Scientist: The target is an EF-hand domain-containing protein from Physalacriaceae.

Target sequence: MPARLLDEEGDITPEFEAALRVMFAKYASPSSNTLSRAQIQQYFLDTNGVPSPDSEIDEIMEFMDIDEDTGNLTFGGFMQIYQLQTENDEAETWKDLEKHGYNRDLQQN

Starting nanobody, numbered sequentially along the chain: QVQLQESGGGLVQAGGSLRLSCAASGSGPNINRIGWYRQAPGKQREFVAISSSSGTKYAGSVKGRFTISRDNAKNTVYLQMNSLEPEDTAVYYCNVFMKFRFYWGQGTQVTVSA

Structure prediction before any mutation:
């Protein structure tokens, strides 16, 4: 059975959160535990094969949780991206997970 | 590509009502989460309401006055706005988030006169 990404309340499951933490940590600065604009672009490039226009990153930074001192995306903000995407297009989220080495049980090999 | 079209805005006196529509079209799956936001002159866009598979959510300032509903057959979400006050004056937008980006409609102006 495939792992659940969202629970009955539409919240990210603990298993999905754990996978997202690993994916986030590959790109985040160790000292700040946040993603800069450049790190977000690298994540999108690796995950989608193309970078996003700056205007789309601007809106992510406007609406998702950011660290106010740096303006960088927090892990909470990264989870917000995936909660919103998964609610409208779960299949796309599974493609992202598979691109980062996760199978349908949310296990890495 | 998903496309969104808002309608139903206009001029109304305080205490009045308006019903906004957000029609979604284009290729893709059914849209499960649609948000309503508004922007008054000189202010940032602010959250108003969300319709999602887990239910509805409202900003505190509109709770009890605004009601969101949907017609899945038409892929349309409605925002019924009652007991309008001048502070509700804004351009109202609907949006969806898919493929790492927001898709916005063009907006519909709501003006509430004293």
């Amino acid at each position: 059975m495939p792992a659940r990404l969202l629970d009955e309340e539409g919240d990210i499951t603990p298993e999905f959160e754990a996978a997202l933490r690993v994916m986030f940590a590959k790109y985040a600065s160790p000292s700040s535990n946040t993603l800069s604009r450049a790190q977000i672009q690298q994540y999108f490039l690796d995950t989608n094969g193309v970078p996003s226009p700056d205007s789309e990153i601007d809106e992510i930074m406007e609406f998702m949780d950011i660290d106010e001192d740096t303006g960088n995306l927090t892990f909470g903000g990264f989870m917000q991206i995936y909660q919103l995407q998964t609610e409208n297009d779960e299949a796309e989220t599974w493609k992202d997970l598979e691109k980062h080495g996760y199978n349908r049980d949310l296990q890495q090999n | 590509q998903v496309q969104l079209q808002e309608s139903g805005g206009g001029l109304v006196q305080a205490g009045g009502s308006l019903r906004l529509s957000c029609a979604a079209s284009g290729s893709g799956p059914n849209i499960n989460r649609i948000g309503w936001y508004r922007q008054a002159p000189g202010k940032q866009r602010e959250f108003v309401a969300i319709s999602s598979s887990s239910g509805t959510k409202y900003a505190g300032s509109v709770k009890g006055r605004f009601t969101i509903s949907r017609d899945n057959a038409k892929n349309t979400v409605y925002l019924q706005m009652n007991s309008l006050e001048p502070e509700d004056t804004a351009v109202y937008y609907c949006n969806v988030f898919m493929k790492f980006r927001f898709y916005w409609g063009q907006g519909t102006q709501v003006t509430v006169s004293a």

Colleague: All structures and outcomes here come from computational prediction, so real binding may differ.

Scientist: What does Asn32Tyr+Arg33His do in the nanobody's CDR1?

Colleague: It comes out far behind in the prediction, with no reliable placement on the target. Asn32 and Arg33 normally hydrogen bond to the target's Asn88 through their backbones, and Arg33 forms a salt bridge with its Glu87. Histidine is shorter and mostly neutral, so it may lose that pairing, though either mutation could be responsible.

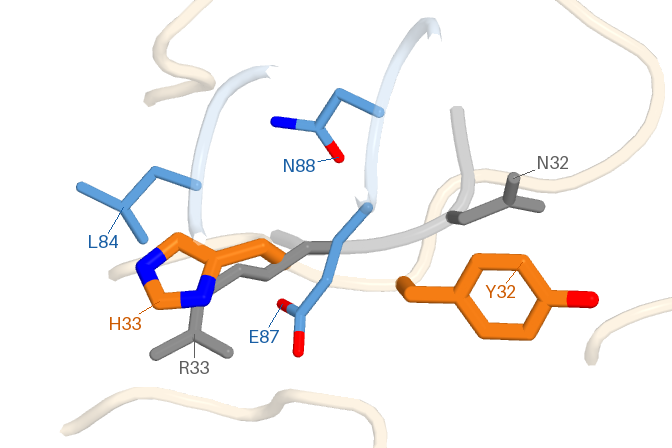
Arg33His and Asn32Tyr near target Leu84, Glu87 and Asn88, with old side chains gray, new ones orange and target residues blue. Throughout, dashed lines are the polar contacts of just the one model drawn; the description keeps to bonds found in a majority of the models.

Scientist: And Ser54Pro+Phe102Tyr?

Colleague: The pair is predicted to weaken binding greatly, leaving the complex uncertain. Ser54 in CDR2 donates a hydrogen bond to the backbone of target Glu9, which proline cannot do. Phe102 in CDR3 lies against target Glu59, Phe63 and Met64, where an added hydroxyl might fit poorly.

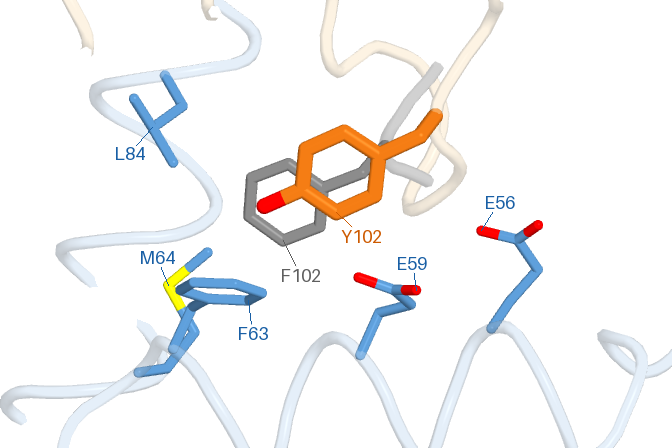
Phe102Tyr with target Glu59, Phe63 and Met64.

Scientist: What about Val96His, at the base of CDR3?

Colleague: That falls far behind in the prediction. Both side chains only graze target Asn88, but nanobody Asn32 shifts from target Glu87 toward Asn88, and Ser53 loses its backbone bond to Glu87. The larger histidine may disturb the neighbouring loops.

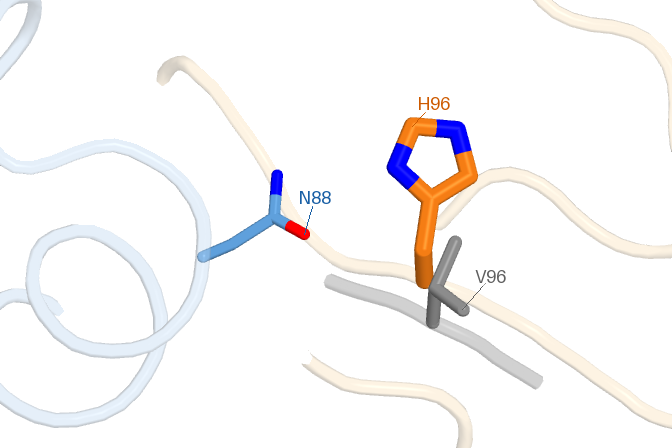
Val96His beside target Asn88.

Scientist: Next is Arg33Asn+Phe100Leu+Arg101Tyr+Phe102Tyr.

Colleague: Predicted binding is much weaker, and no dependable arrangement emerges. The arginines that pair with target Glu87 and Glu56 are both gone, and Phe100 gives up the ring that sits among target Phe44, Ile81 and Tyr82. The individual costs cannot be separated.

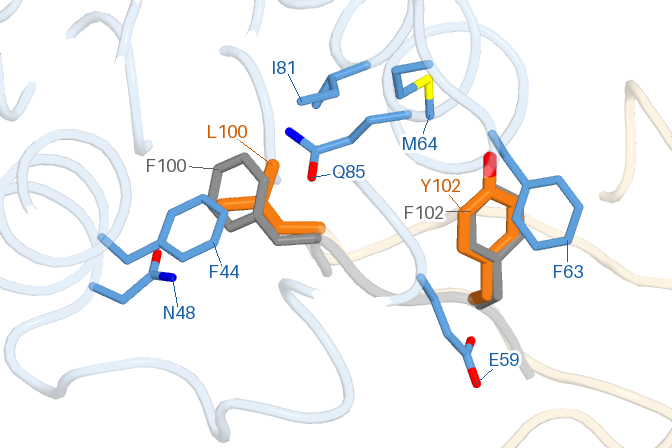
Phe100Leu and Phe102Tyr with target Phe44, Phe63, Met64 and Ile81.

Scientist: How does Phe97Ser fare?

Colleague: It lands far behind in the prediction, without a trustworthy docking position. In CDR3, Phe97 covers a hydrophobic patch of target Met64, Ile81 and Leu84. A small, polar serine would leave that patch unfilled, which probably explains the loss.

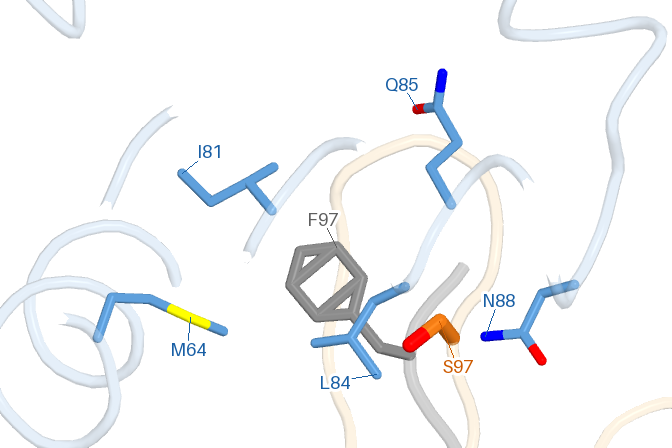
Phe97Ser with target Met64, Ile81 and Leu84.

Scientist: And Asn32Phe alone?

Colleague: This is predicted to weaken binding sharply, and the nanobody's position becomes unclear. The Asn32 side chain hydrogen bonds to the backbone of target Glu87. Phenylalanine cannot replace that bond and may be too bulky here.

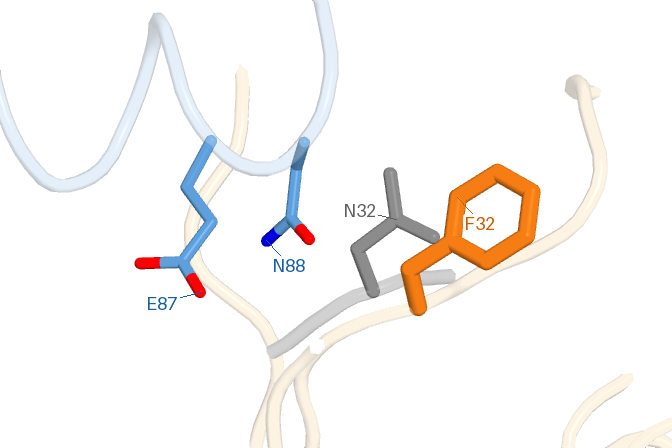
Asn32Phe, laid onto the earlier design's pose, near target Glu87 and Asn88.

Scientist: What happens with Asn32Leu+Ser54Pro?

Colleague: The design comes out far behind, again with no convincing predicted complex. Leucine is close to asparagine in size but nonpolar, so this step removes the side chains that bond to the target backbone at both Glu87 and Glu9. Either loss could matter.

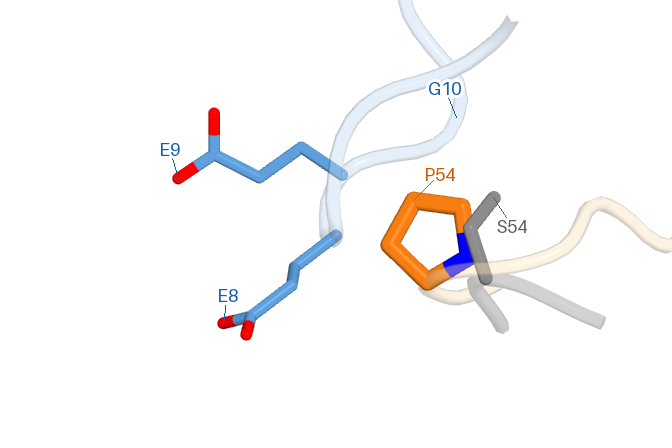
Ser54Pro beside target Glu8, Glu9 and Gly10.

Scientist: What about Phe100Trp in CDR3?

Colleague: It comes out ahead in the prediction and becomes the incumbent. Tryptophan keeps contact with target Phe44, Ile81 and Tyr82, trades Asn48 and Asp96 for Tyr43 and Phe78, and hydrogen bonds to Tyr82, while its backbone bonds to Gln85. Fuller use of this aromatic pocket seems to outweigh the loss of framework Arg45's salt bridges to target Glu59 and Glu62.

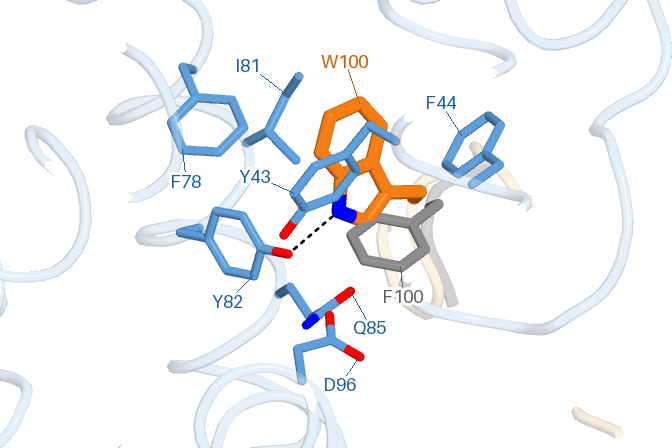
Phe100Trp among target Tyr43, Phe44, Phe78, Ile81 and Tyr82.

Scientist: With Trp100 in place, how does Ile31Leu+Val96Leu+Phe97Tyr+Phe102Tyr do?

Colleague: It trails the incumbent badly in the prediction, and its placement is unresolved. Ile31 and Val96 hardly reach the target, whereas both phenylalanines meet the hydrophobic surface around target Met64. Burying hydroxyls there may be costly, although the leucines could also distort the loops.

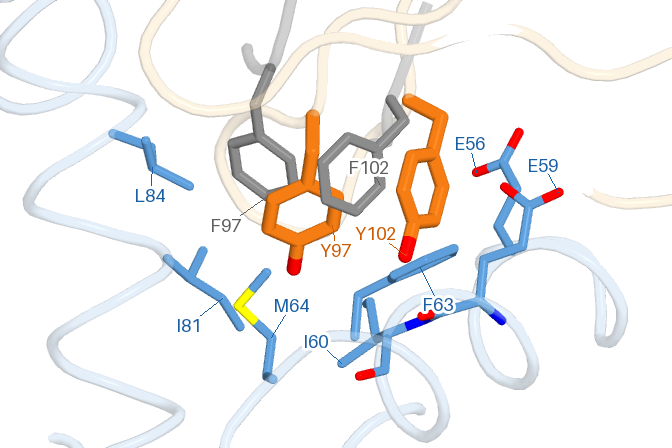
Phe97Tyr and Phe102Tyr with target Ile60, Phe63, Met64, Ile81 and Leu84.

Scientist: And Pro29Val+Ser54Val?

Colleague: Together they are predicted to strengthen binding, so both carry forward. In CDR1, Val29 gives up proline's contact with target Asp89. Val54 rests against target Glu9, which Ser54 only skims in the Trp100 design, and nanobody Arg45 regains its salt bridges. These gains may explain the result, but neither mutation is tested alone.

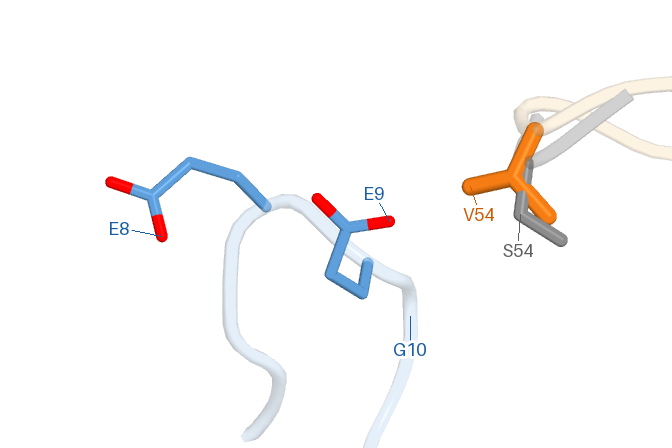
Ser54Val beside target Glu8, Glu9 and Gly10.

Scientist: What does Ser52Arg do in CDR2?

Colleague: It drops far behind in the prediction. Arginine turns a marginal contact with target Glu87 into a salt bridge, but nanobody Ser53 loses its backbone bond to that residue, and Arg45 loses its bridges to target Glu59 and Glu62. In this setting, the new charge pair apparently costs more than it brings.

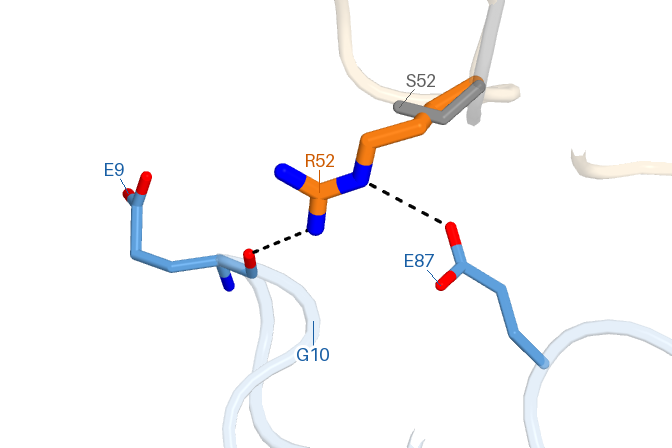
Ser52Arg near target Glu9, Gly10 and Glu87.

Scientist: And Met98Lys in CDR3?

Colleague: Binding is predicted to weaken. Methionine lies against target Asn88, while lysine pairs with target Asp89 instead. Nanobody Lys99 loses its own bridge to Asp89, so the mutation seems merely to transfer a salt bridge while sacrificing a contact.

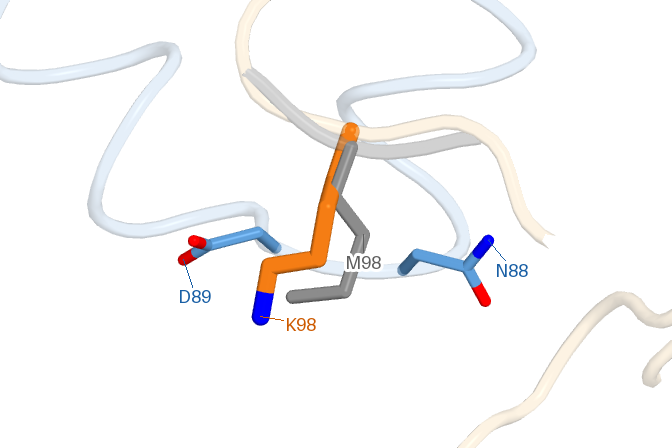
Met98Lys with target Asn88 and Asp89.

Scientist: What comes of Val29Pro+Ser52Arg+Lys57Ser+Trp100Lys?

Colleague: This comes out ahead in the prediction and is the new incumbent. Lys100 gives up most of tryptophan's aromatic contacts but stays against target Phe44, hydrogen bonds to Asn48 and Gln85, and forms salt bridges with Glu92 and Asp96. A long chain with a positive tip plausibly suits a hydrophobic pocket with an acidic rim. Arg52 pairs with target Glu87 as Ser53 lets go, and positions 29 and 57 make no lasting contact. The credit belongs to the combination, especially as Ser52Arg alone fares poorly.

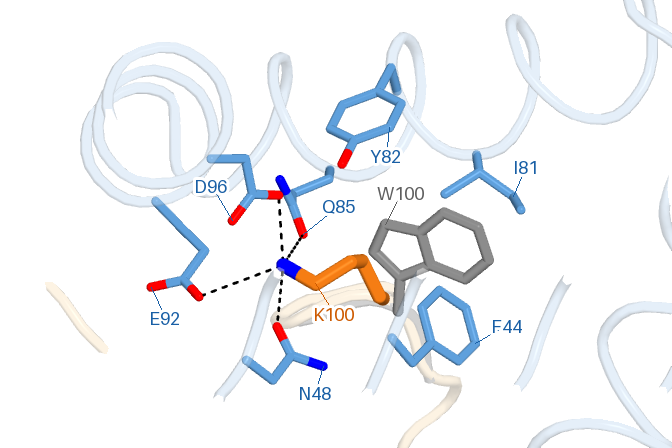
Trp100Lys with target Phe44, Asn48, Gln85, Glu92 and Asp96.

Scientist: From there, what about Ile31Leu+Phe97Ile?

Colleague: The prediction puts it far behind. Position 31 still just brushes target Asn88. Ile97 keeps target Leu84 and Gln85 but loses Met64, Ile81 and the backbone bond to Asn88. This suggests that position 97 needs the ring's reach as well as its hydrophobicity.

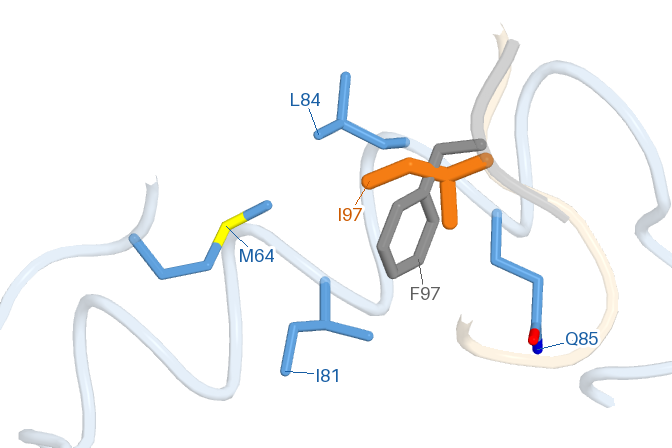
Phe97Ile with target Met64, Ile81, Leu84 and Gln85.

Scientist: And Arg33Pro+Phe97Tyr+Lys100Ala+Arg101Lys?

Colleague: They are predicted to weaken binding heavily, with no settled complex. Proline removes the charge facing target Glu87, alanine cannot reach target Glu92 or Asp96, and tyrosine brings a hydroxyl to the hydrophobic patch. Lys101 at least keeps a positive charge for target Glu56. No single cause stands out.

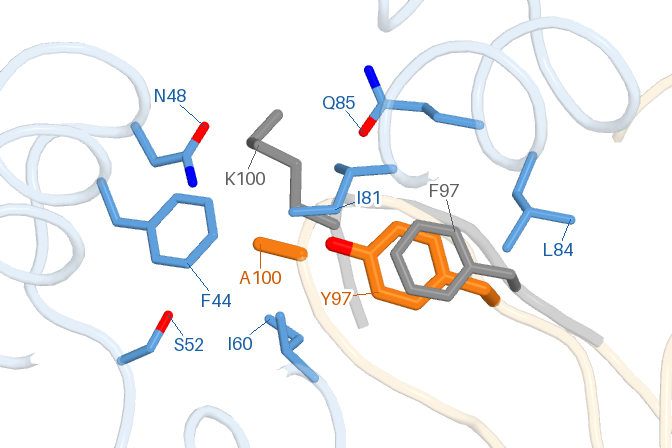
Lys100Ala and Phe97Tyr with target Phe44, Asn48, Ile81, Leu84 and Gln85.

Scientist: How about Arg52Ser+Lys100Phe, restoring those starting residues?

Colleague: That comes out far behind in the prediction. Phe100 nestles against target Tyr43, Phe44 and Tyr82, and nanobody Ser53 bonds to target Glu87 again, but the salt bridges from positions 52 and 100 vanish. Those charges appear valuable in this design, though their shares are unknown.

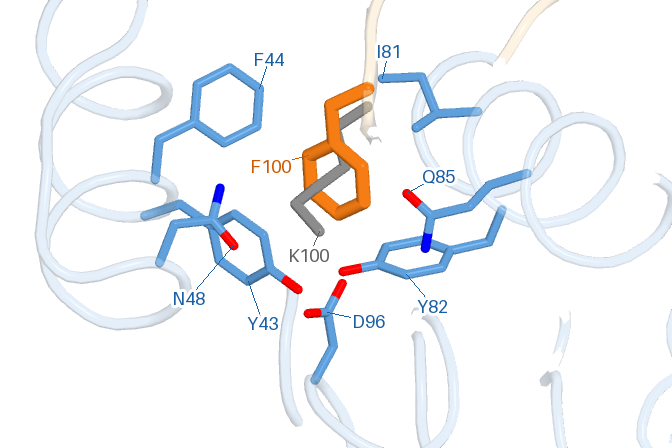
Lys100Phe with target Tyr43, Phe44, Tyr82, Gln85 and Asp96.

Scientist: What does Ile31Pro+Val54Met do?

Colleague: It runs about level in the prediction, so the incumbent stays. Pro31 grazes target Asn88 as isoleucine does, and Met54 leans on target Glu9 as valine does. These peripheral positions seem to allow some variety.

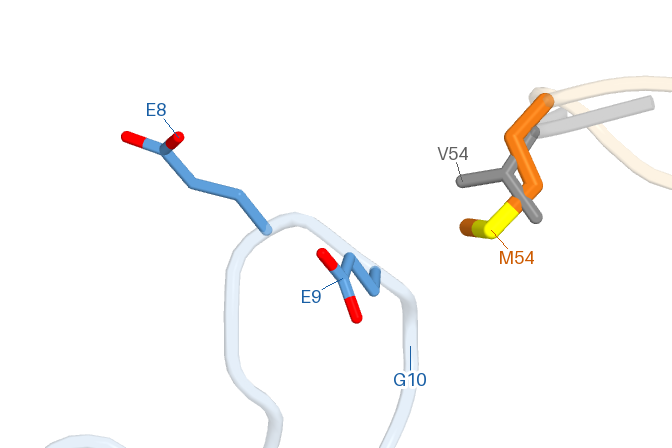
Val54Met beside target Glu8, Glu9 and Gly10.

Scientist: And Ser53Gly+Phe102Leu?

Colleague: Much weaker binding is predicted. Gly53 loses a faint contact with target Glu87. Leu102 still meets target Glu59 and Phe63 but no longer Met64, and nanobody Arg45 loses hold of Glu59 and Phe63. The smaller side chain may loosen this region, although glycine's flexibility could contribute.

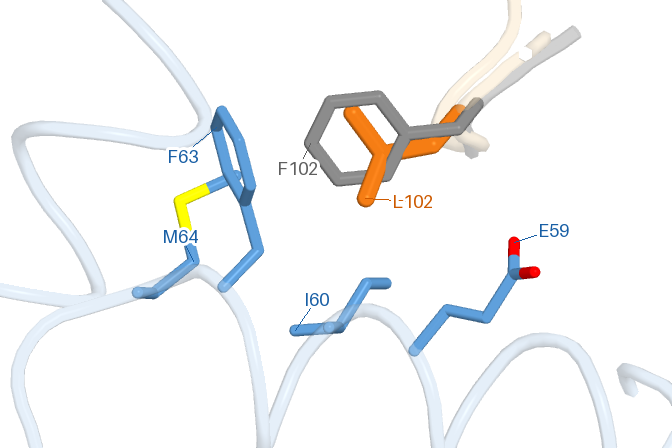
Phe102Leu with target Glu59, Ile60, Phe63 and Met64.

Scientist: What about Arg33Tyr+Ser53His+Phe97Pro+Arg101Asn?

Colleague: It comes out far behind, with no credible predicted placement. Histidine enlarges a marginal contact residue, the arginines that pair with target Glu87 and Glu56 disappear, and Pro97 lacks both the aromatic ring and a backbone hydrogen to donate. Several losses probably add up.

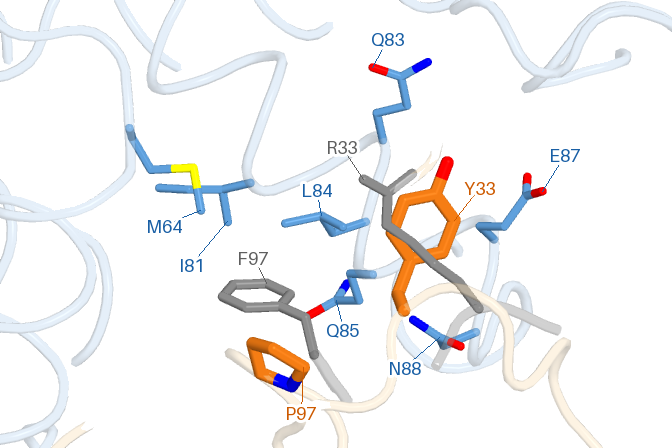
Arg33Tyr and Phe97Pro with target Met64, Ile81, Leu84, Glu87 and Asn88.

Scientist: Which design is best overall?

Colleague: The one carrying Ser52Arg+Ser54Val+Lys57Ser+Phe100Lys relative to the start. It comes out far ahead of the starting nanobody in the prediction, with a confidently modelled interface.

Its sequence is: QVQLQESGGGLVQAGGSLRLSCAASGSGPNINRIGWYRQAPGKQREFVAISRSVGTSYAGSVKGRFTISRDNAKNTVYLQMNSLEPEDTAVYYCNVFMKKRFYWGQGTQVTVSA

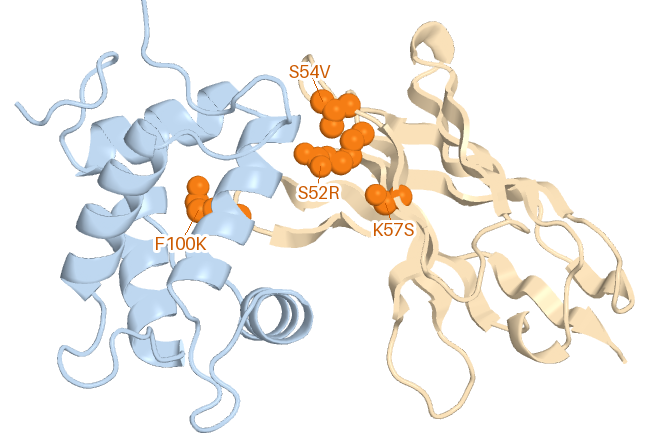
The whole final complex, with the target pale blue, the nanobody pale orange and side chains that differ from the start as orange spheres.

Scientist: So what does this target want from a binder?

Colleague: The predictions favor an aromatic centre surrounded by well-placed positive charges. Nanobody Phe97 covers target Met64, Ile81 and Leu84, while Phe102, Tyr37 and Trp104 gather around target Phe63. Asn32 supplies a small polar side chain for the backbone of target Glu87, and Arg33 pairs with that glutamate's charge. Nanobody Arg45 meets target Glu59 and Glu62, Lys99 meets Glu92, and Arg101 meets Glu56.

At nanobody position 100, tryptophan is favored over phenylalanine, but the best design uses lysine to reach target Glu92 and Asp96, together with Arg52 facing Glu87. Position 54 accepts valine or methionine against target Glu9.

The predictions argue against shrinking Phe97, putting a large ring at position 32 or replacing Val96 with histidine. Every design that replaces Arg33 or Phe102 also falls behind, though always with other mutations present. Finally, they disfavor an added charge that displaces existing salt bridges, as Lys98 does and as Arg52 does when introduced alone.